Interviewer: The target is a universal stress family protein from Acidithiobacillus: MFNQILLAADGSDASAAAVATAIGLAREQRAQLLVVHVVDVYAMYFATPESIDFLVAAGEGILKAVQDQALQSGVVAHTKLLQSDVGGRHISELIIDESNAWPADLVIIGSHGRRGLNHFLIGSVAEGVCQRARTPVLLSR

The starting binder has 79 residues: DDYFKDLVIKEKITEKDGISRWSIRLSKEKNQDDYIELIANRKVPADSPEFQKEVAALRKFALKAFPIFAKEIDEKAKQ

Computed backbone of the complex, before any changes:
């Protein structure tokens, strides 16, 4: 039984399935739901305030949409915007750090499918979360 | 089996370099691209008591919860 579920959302179609799964599970388990989104705001030393504001606003928009969707199903979701450092290469670490700090007892994330051979390949962020998590991880596609 | 009608459940454990991964995946028989999968990855041997206790608890949860999620998957696939 899970009581504190962390969902990582990126606004993609793959993330949409994970969002629906997390909301359904939070409702059935009567769990608290924390939705996180990671924004890569550190790409260059001279990133402008306007470009940072745009990325942050887009991420807050993603979080608000998931929160509204959860509320329509009777689930009150908390949200948190996480910001990556150089190159975005720490996305899975940021997710795991938050899961340890809240703390979560389950992490939910969408997997990336690759068409073609399409035999359940998962994306590098999802795999990094699976490798680092101290909790179970639920993948949804 | 009312909970898993038309469903495929795949459970596996792998162990490599002191790291054990357990997973259980639920998909539709004719559409295995859409799935839900529960995973535990731990830096312990697969036969460790702590890992086996966790696996047993997670399997029990998954088998109870997956029929509920199967209904939601079906409803979304119709849209």
């Amino acid at each position: 039984m899970f009581n504190q579920i962390l969902l990582a959302a990126d606004g993609s179609d793959a993330s949409a399935a994970a969002v629906a799964t997390a909301i359904g599970l939070a409702r059935e388990q009567r769990a608290q739901l924390l939705v996180v989104h990671v924004v890569d705001v550190y790409a260059m030393y001279f990133a402008t305030p306007e470009s940072i504001d745009f990325l942050v606003a887009a991420g807050e928009g993603i979080l608000k949409a998931v929160q509204d969707q959860a509320l329509q199903s009777g689930v009150v979701a908390h949200t948190k915007l996480l910001q990556s450092d150089v190159g975005g290469r720490h996305i899975s670490e940021l997710i795991i750090d938050e899961s340890n700090a809240w703390p979560a007892d389950l992490v939910i994330i969408g997997s990336h499918g690759r068409r073609g051979l399409n035999h359940f390949l998962i994306g590098s962020v999802a795999e990094g979360v699976c490798q680092r998590a101290r909790t179970p991880v639920l993948l949804s596609r | 089996d009312d909970y898993f009608k038309d469903l495929v459940i795949k459970e596996k454990i792998t162990e490599k370099d002191g790291i054990s991964r357990w997973s259980i995946r639920l998909s539709k028989e004719k559409n295995q691209d859409d799935y839900i999968e529960l995973i535990a990855n731990r830096k312990v041997p697969a036969d460790s008591p702590e890992f086996q206790k966790e696996v047993a608890a997670l399997r029990k949860f998954a088998l109870k919860a997956f029929p509920i999620f199967a209904k939601e998957i079906d409803e979304k696939a119709k849209q």

Where do they meet?

Designer: The binder's third strand pairs with target V137, L139 and R141. Its helix lies against target F2, T21, G24, L25 and P136, and binder R21 forms a salt bridge with target E127. Every structure and outcome here is a prediction, with no measured affinity behind it.

Interviewer: With A56E+F61L+E72F+D74E, would the binder lose grip?

Designer: Yes, its predicted grip loosens. L61 reaches target M1 but loses L25, while F72 settles against target T21 and G24. E56 and E74 make no lasting contact. No single change can be blamed.

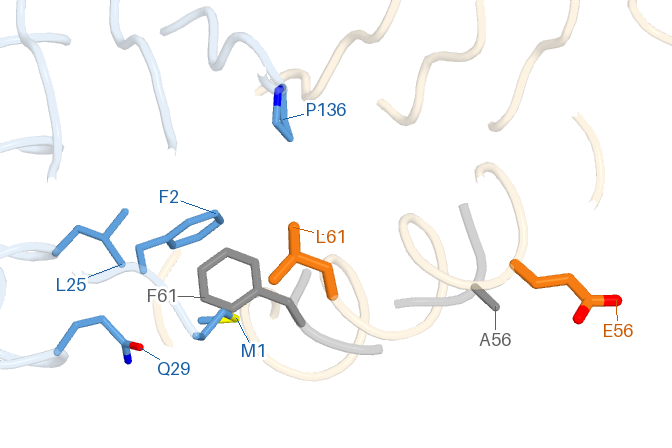
F61L and A56E near target M1, F2 and L25, with old side chains gray, new ones orange and target residues blue. The close-ups each come from a single predicted structure, whose polar contacts are dashed; the text goes by what most predictions agree on, which may be fewer bonds.

Interviewer: Is E37M+K64I bad news?

Designer: Yes, predicted binding suffers. M37 keeps the backbone pairing with target L139 and adds nonpolar contact there, while helix position 64 stays off the target. The contacts don't explain the drop.

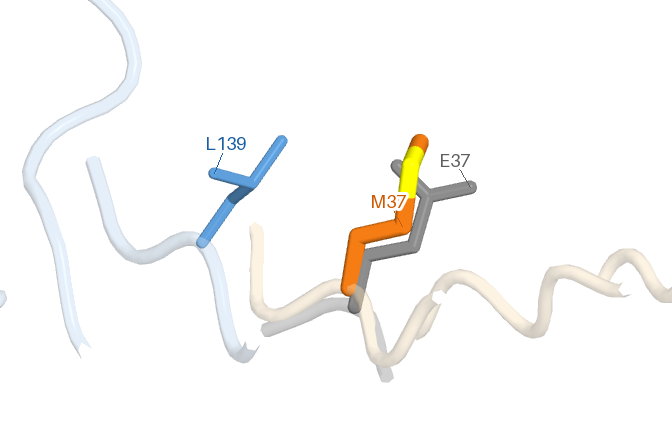
E37M beside target L139.

Interviewer: How would N41Y+F61M change the interaction?

Designer: It likely wouldn't, in the model. Y41 on the strand rests against target C130, and M61 trades target L25 for M1 and Q29. These gains may offset lost polar contacts, including the bridge to target E127. We keep the starting design.

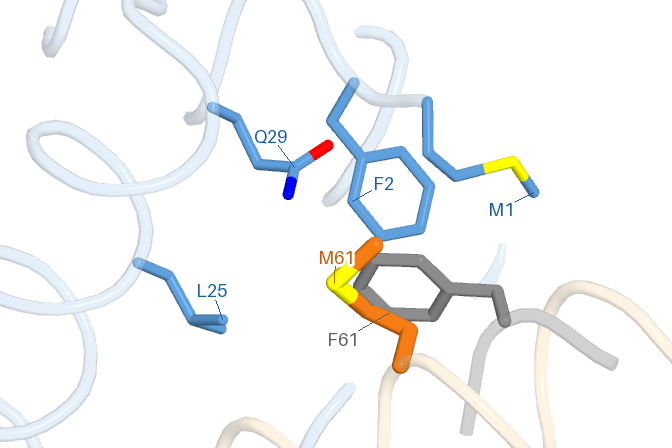
F61M among target M1, F2, L25 and Q29.

Interviewer: True or false: N41W+E72Y binds less well than the working design.

Designer: True, it is predicted to bind far less well. W41 covers target C130 and Q131, and the previously idle position 72 reaches target A20, T21 and G24. But binder R21 loses its bridge and R42 a hydrogen bond. The bulky tryptophan may disturb its neighbors.

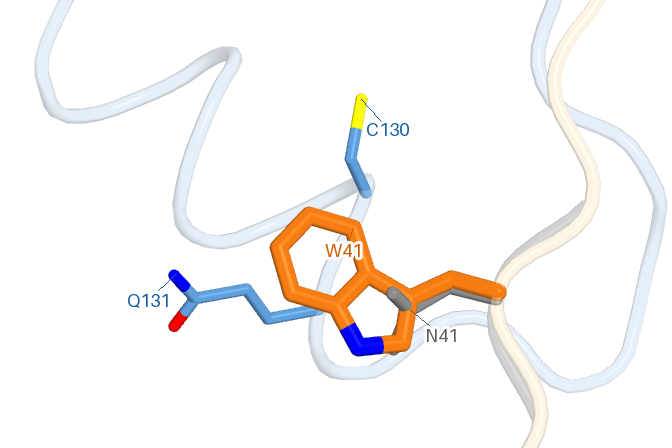
N41W beside target C130 and Q131.

Interviewer: Is binding diminished in D33W+L38V+E54L+L58P?

Designer: Yes, the predicted loss is large. The binder shifts, W33 loses the loop's hydrogen bond to target R141, and V38 still meets target L138. L54 and P58 touch target P136, but proline lacks the backbone NH a helix needs, so it may distort this one.

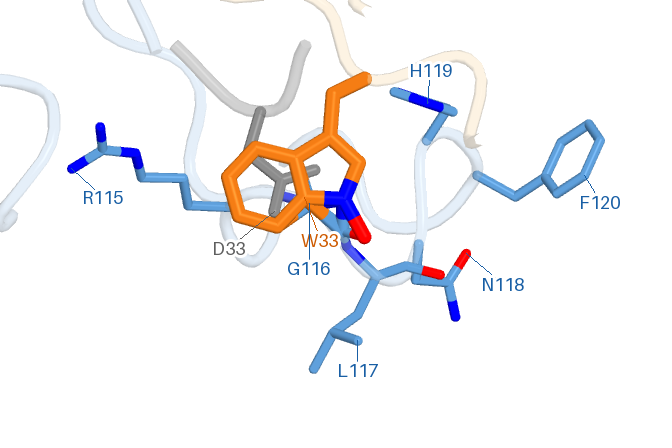
D33W by the target loop containing H119 and F120.

Interviewer: Is R21W+Q32F neutral?

Designer: No, it is predicted to be very detrimental. W21, on the second strand, exchanges the bridge to target E127 for contact with C130 and Q131. F32 in the loop finds no partner. Bulk may fit poorly here, since losing that bridge is tolerated in N41Y+F61M.

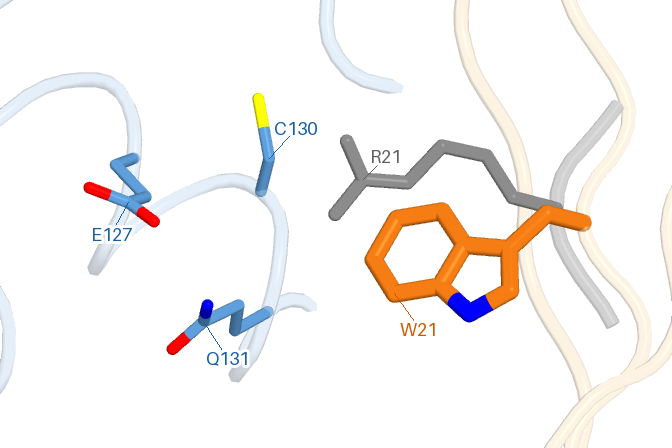
R21W near target E127, C130 and Q131.

Interviewer: Would E37M+P67R cost any grip?

Designer: No, the predicted grip tightens. M37 again lies against target L139, and R67 forms a salt bridge with target E28 where proline offered nothing. Removing proline may also steady the helix. Since E37M also appears in a weaker design, P67R looks the likelier contributor. Both enter the working design.

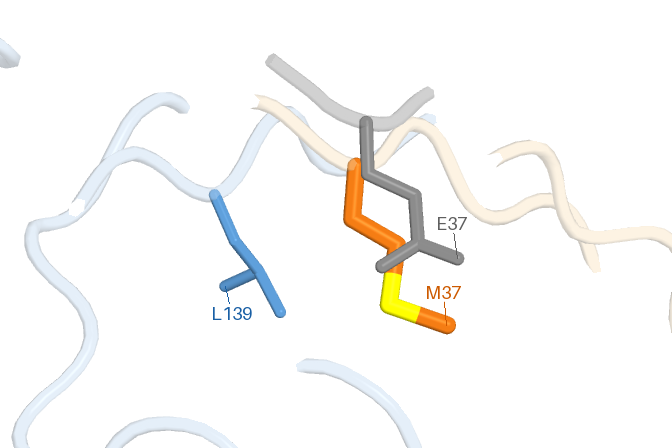
E37M alongside target L139.

Interviewer: Does L38I+L58Y+A65S+K76A spell trouble?

Designer: Yes, predicted binding suffers badly. I38 keeps target L138 and Y58 adds target F2, but S65 only grazes target L25 and A76 loses a faint contact. Binder Y35 also loses its hydrogen bond to target S111. A larger ring and a polar serine may unsettle the helix's nonpolar face.

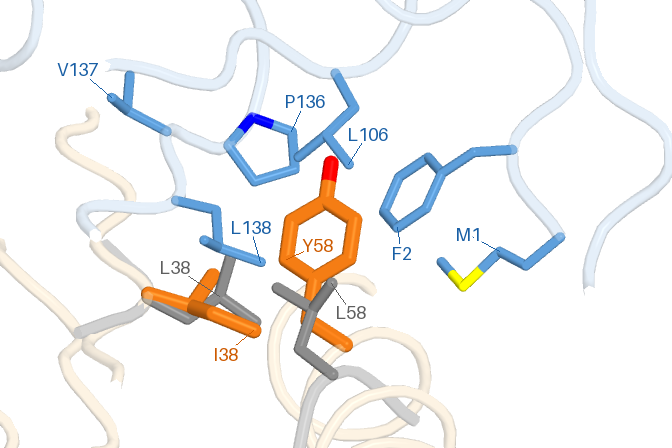
L58Y and L38I near target F2, P136 and L138.

Interviewer: What would M37L+R42Y+F61V+F69L do to the interaction?

Designer: Likely nothing, by prediction. L37 holds target L139 as methionine does, and position 42 stays marginal. V61 retains only target F2, and L69 loosens from target A17. The contacts don't explain why shrinking both rings costs so little.

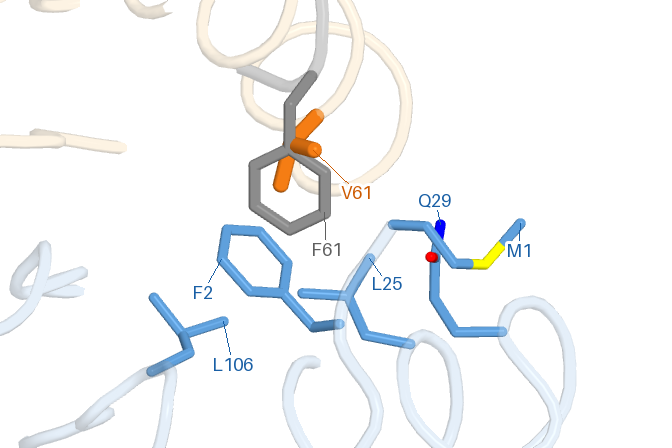
F61V near target M1, F2, L25 and L106.

Interviewer: True or false: K12R+I39V+K64I+E72Y falls short of the working design.

Designer: False, it is predicted to bind better. Y72 extends contact from target A20 to A16 and A17, small residues that leave room for a ring. V39 keeps its backbone pairing but loses target L139, I64 skims the surface, and R12 stays clear. Y72 is a plausible contributor, though it and I64 each appear in a weaker design too. All four carry forward.

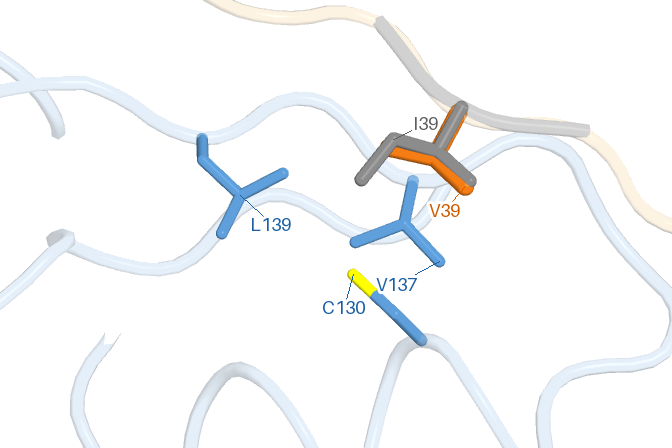
I39V near target C130, V137 and L139.

Interviewer: Does D33V+Y35F diminish binding?

Designer: No, predicted binding is undiminished. V33 trades a hydrogen bond with target H119 for contact with R141. F35, lacking the hydroxyl, loses target S111 but keeps its ring and backbone against R141. Those lost bonds seem dispensable. The working design stays.

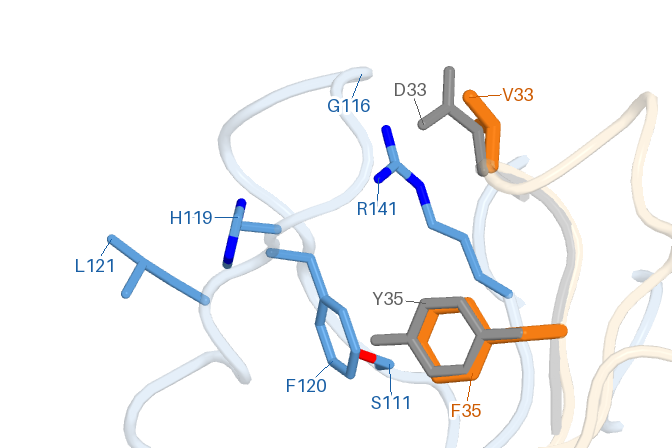
Y35F and D33V near target S111, H119 and R141.

Interviewer: Is F61M+F69Y a neutral change?

Designer: Yes, neutral in the model. M61 gives up target L25 and L106 for Q29, while Y69 adds contact with target S140 and a hydrogen bond to R141's backbone. The effects may cancel, and neither change is kept.

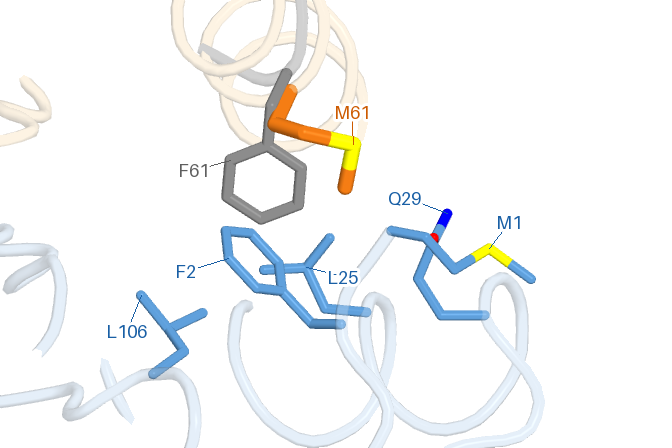
F61M near target F2, L25, Q29 and L106.

Interviewer: Would the grip slip with L38V+V39T+R42Q+R67Y?

Designer: No, the predicted grip stays about the same. V38 recedes from target L138, T39 from C130 and Q42 from R134, and both salt bridges go. The backbone pairing with target V137 survives, but the contacts don't fully explain such tolerance.

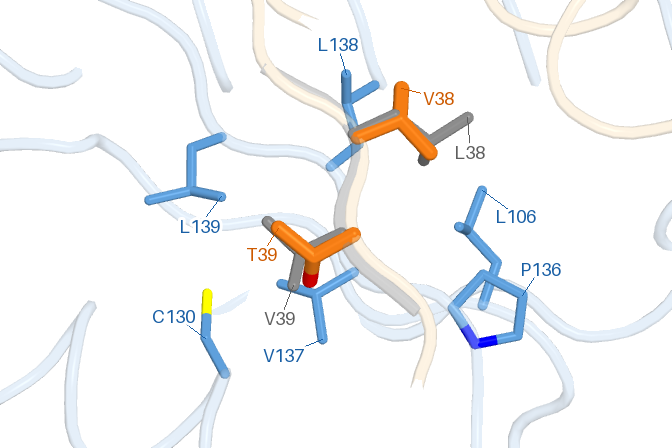
V39T and L38V near target C130, V137 and L138.

Interviewer: Is N41W+I68T bad news?

Designer: Yes, predicted binding falls. W41 adds a hydrogen bond to target A133's backbone, but both salt bridges disappear. On the helix, I68 spans target T21, G24, L25 and E28; the smaller, polar T68 hydrogen-bonds to E28 and loses L25. Tryptophan's bulk or the reduced nonpolar cover could be responsible.

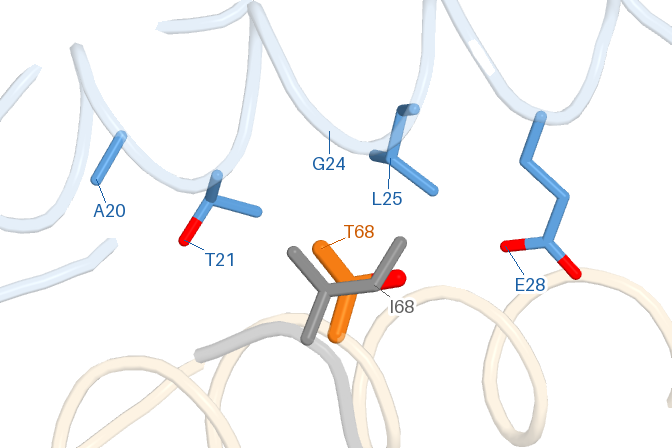
I68T beside target T21, G24, L25 and E28.

Interviewer: How would L38V+R67N affect the interaction?

Designer: It is predicted to change little. V38 only brushes target L138, and N67 loses the bridge to target E28. That suggests any benefit of P67R may owe more to removing proline than to adding charge.

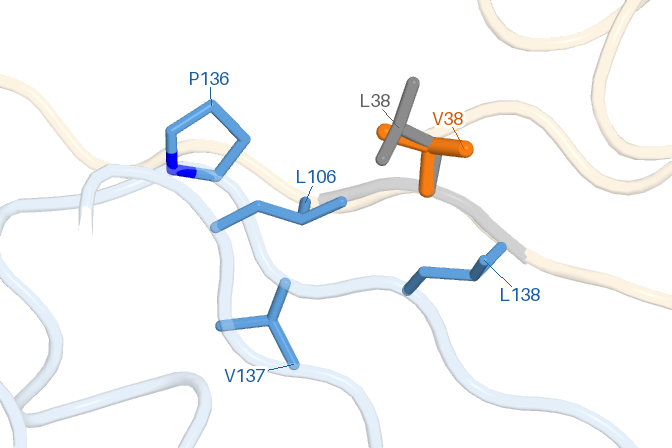
L38V beside target V137 and L138.

Interviewer: True or false: K10H+D33L weakens binding.

Designer: False, it is predicted to bind about as well. H10, on the first strand, loses a faint touch on target F120. L33 leaves target H119, leans on F120 and bonds to R141 through its backbone, apparently an even trade.

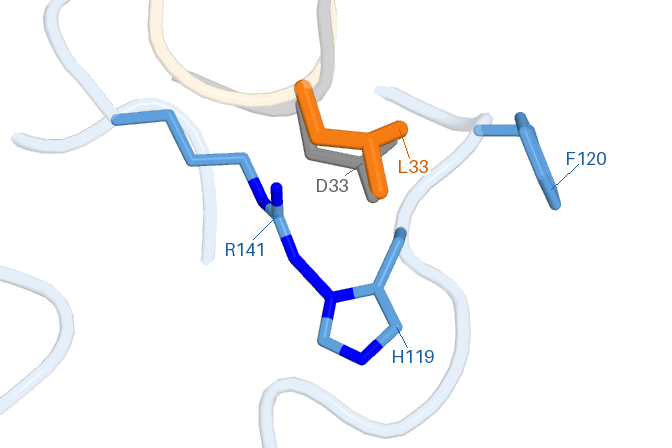
D33L near target H119, F120 and R141.

Interviewer: Which design comes out best?

Designer: The working design, carrying K12R+E37M+I39V+K64I+P67R+E72Y: DDYFKDLVIKERITEKDGISRWSIRLSKEKNQDDYIMLVANRKVPADSPEFQKEVAALRKFALIAFRIFAKYIDEKAKQ

It is predicted to bind far better than the start, with a confidently modelled interface.

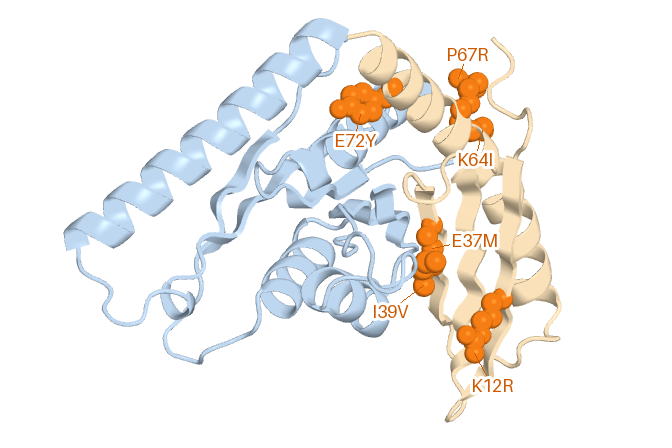
The final complex, with the target pale blue, the binder pale orange and changed side chains as orange spheres.

Interviewer: So what does this target want from a binder?

Designer: The predictions favor a strand whose positions 35, 37 and 39 pair with target R141, L139 and V137. The preferred design has a ring at 35 and moderate nonpolar side chains from 36 to 39. Beside it, the predictions favor a helix with a nonpolar face: L58 on target P136, phenylalanine or methionine at 61 by target F2, A65 and I68 on target L25, and Y72 over target A16, A17 and A20. Arginines at binder 21 and 67 complement target E127 and E28, though neither bridge looks essential, and loop position 33 accepts aspartate, valine or leucine.

They disfavor designs with tryptophan at binder 21, 33 or 41, proline or tyrosine at 58, or small polar residues at 65 and 68, and lean against proline at 67. Every change comes with others, so these preferences remain inferences.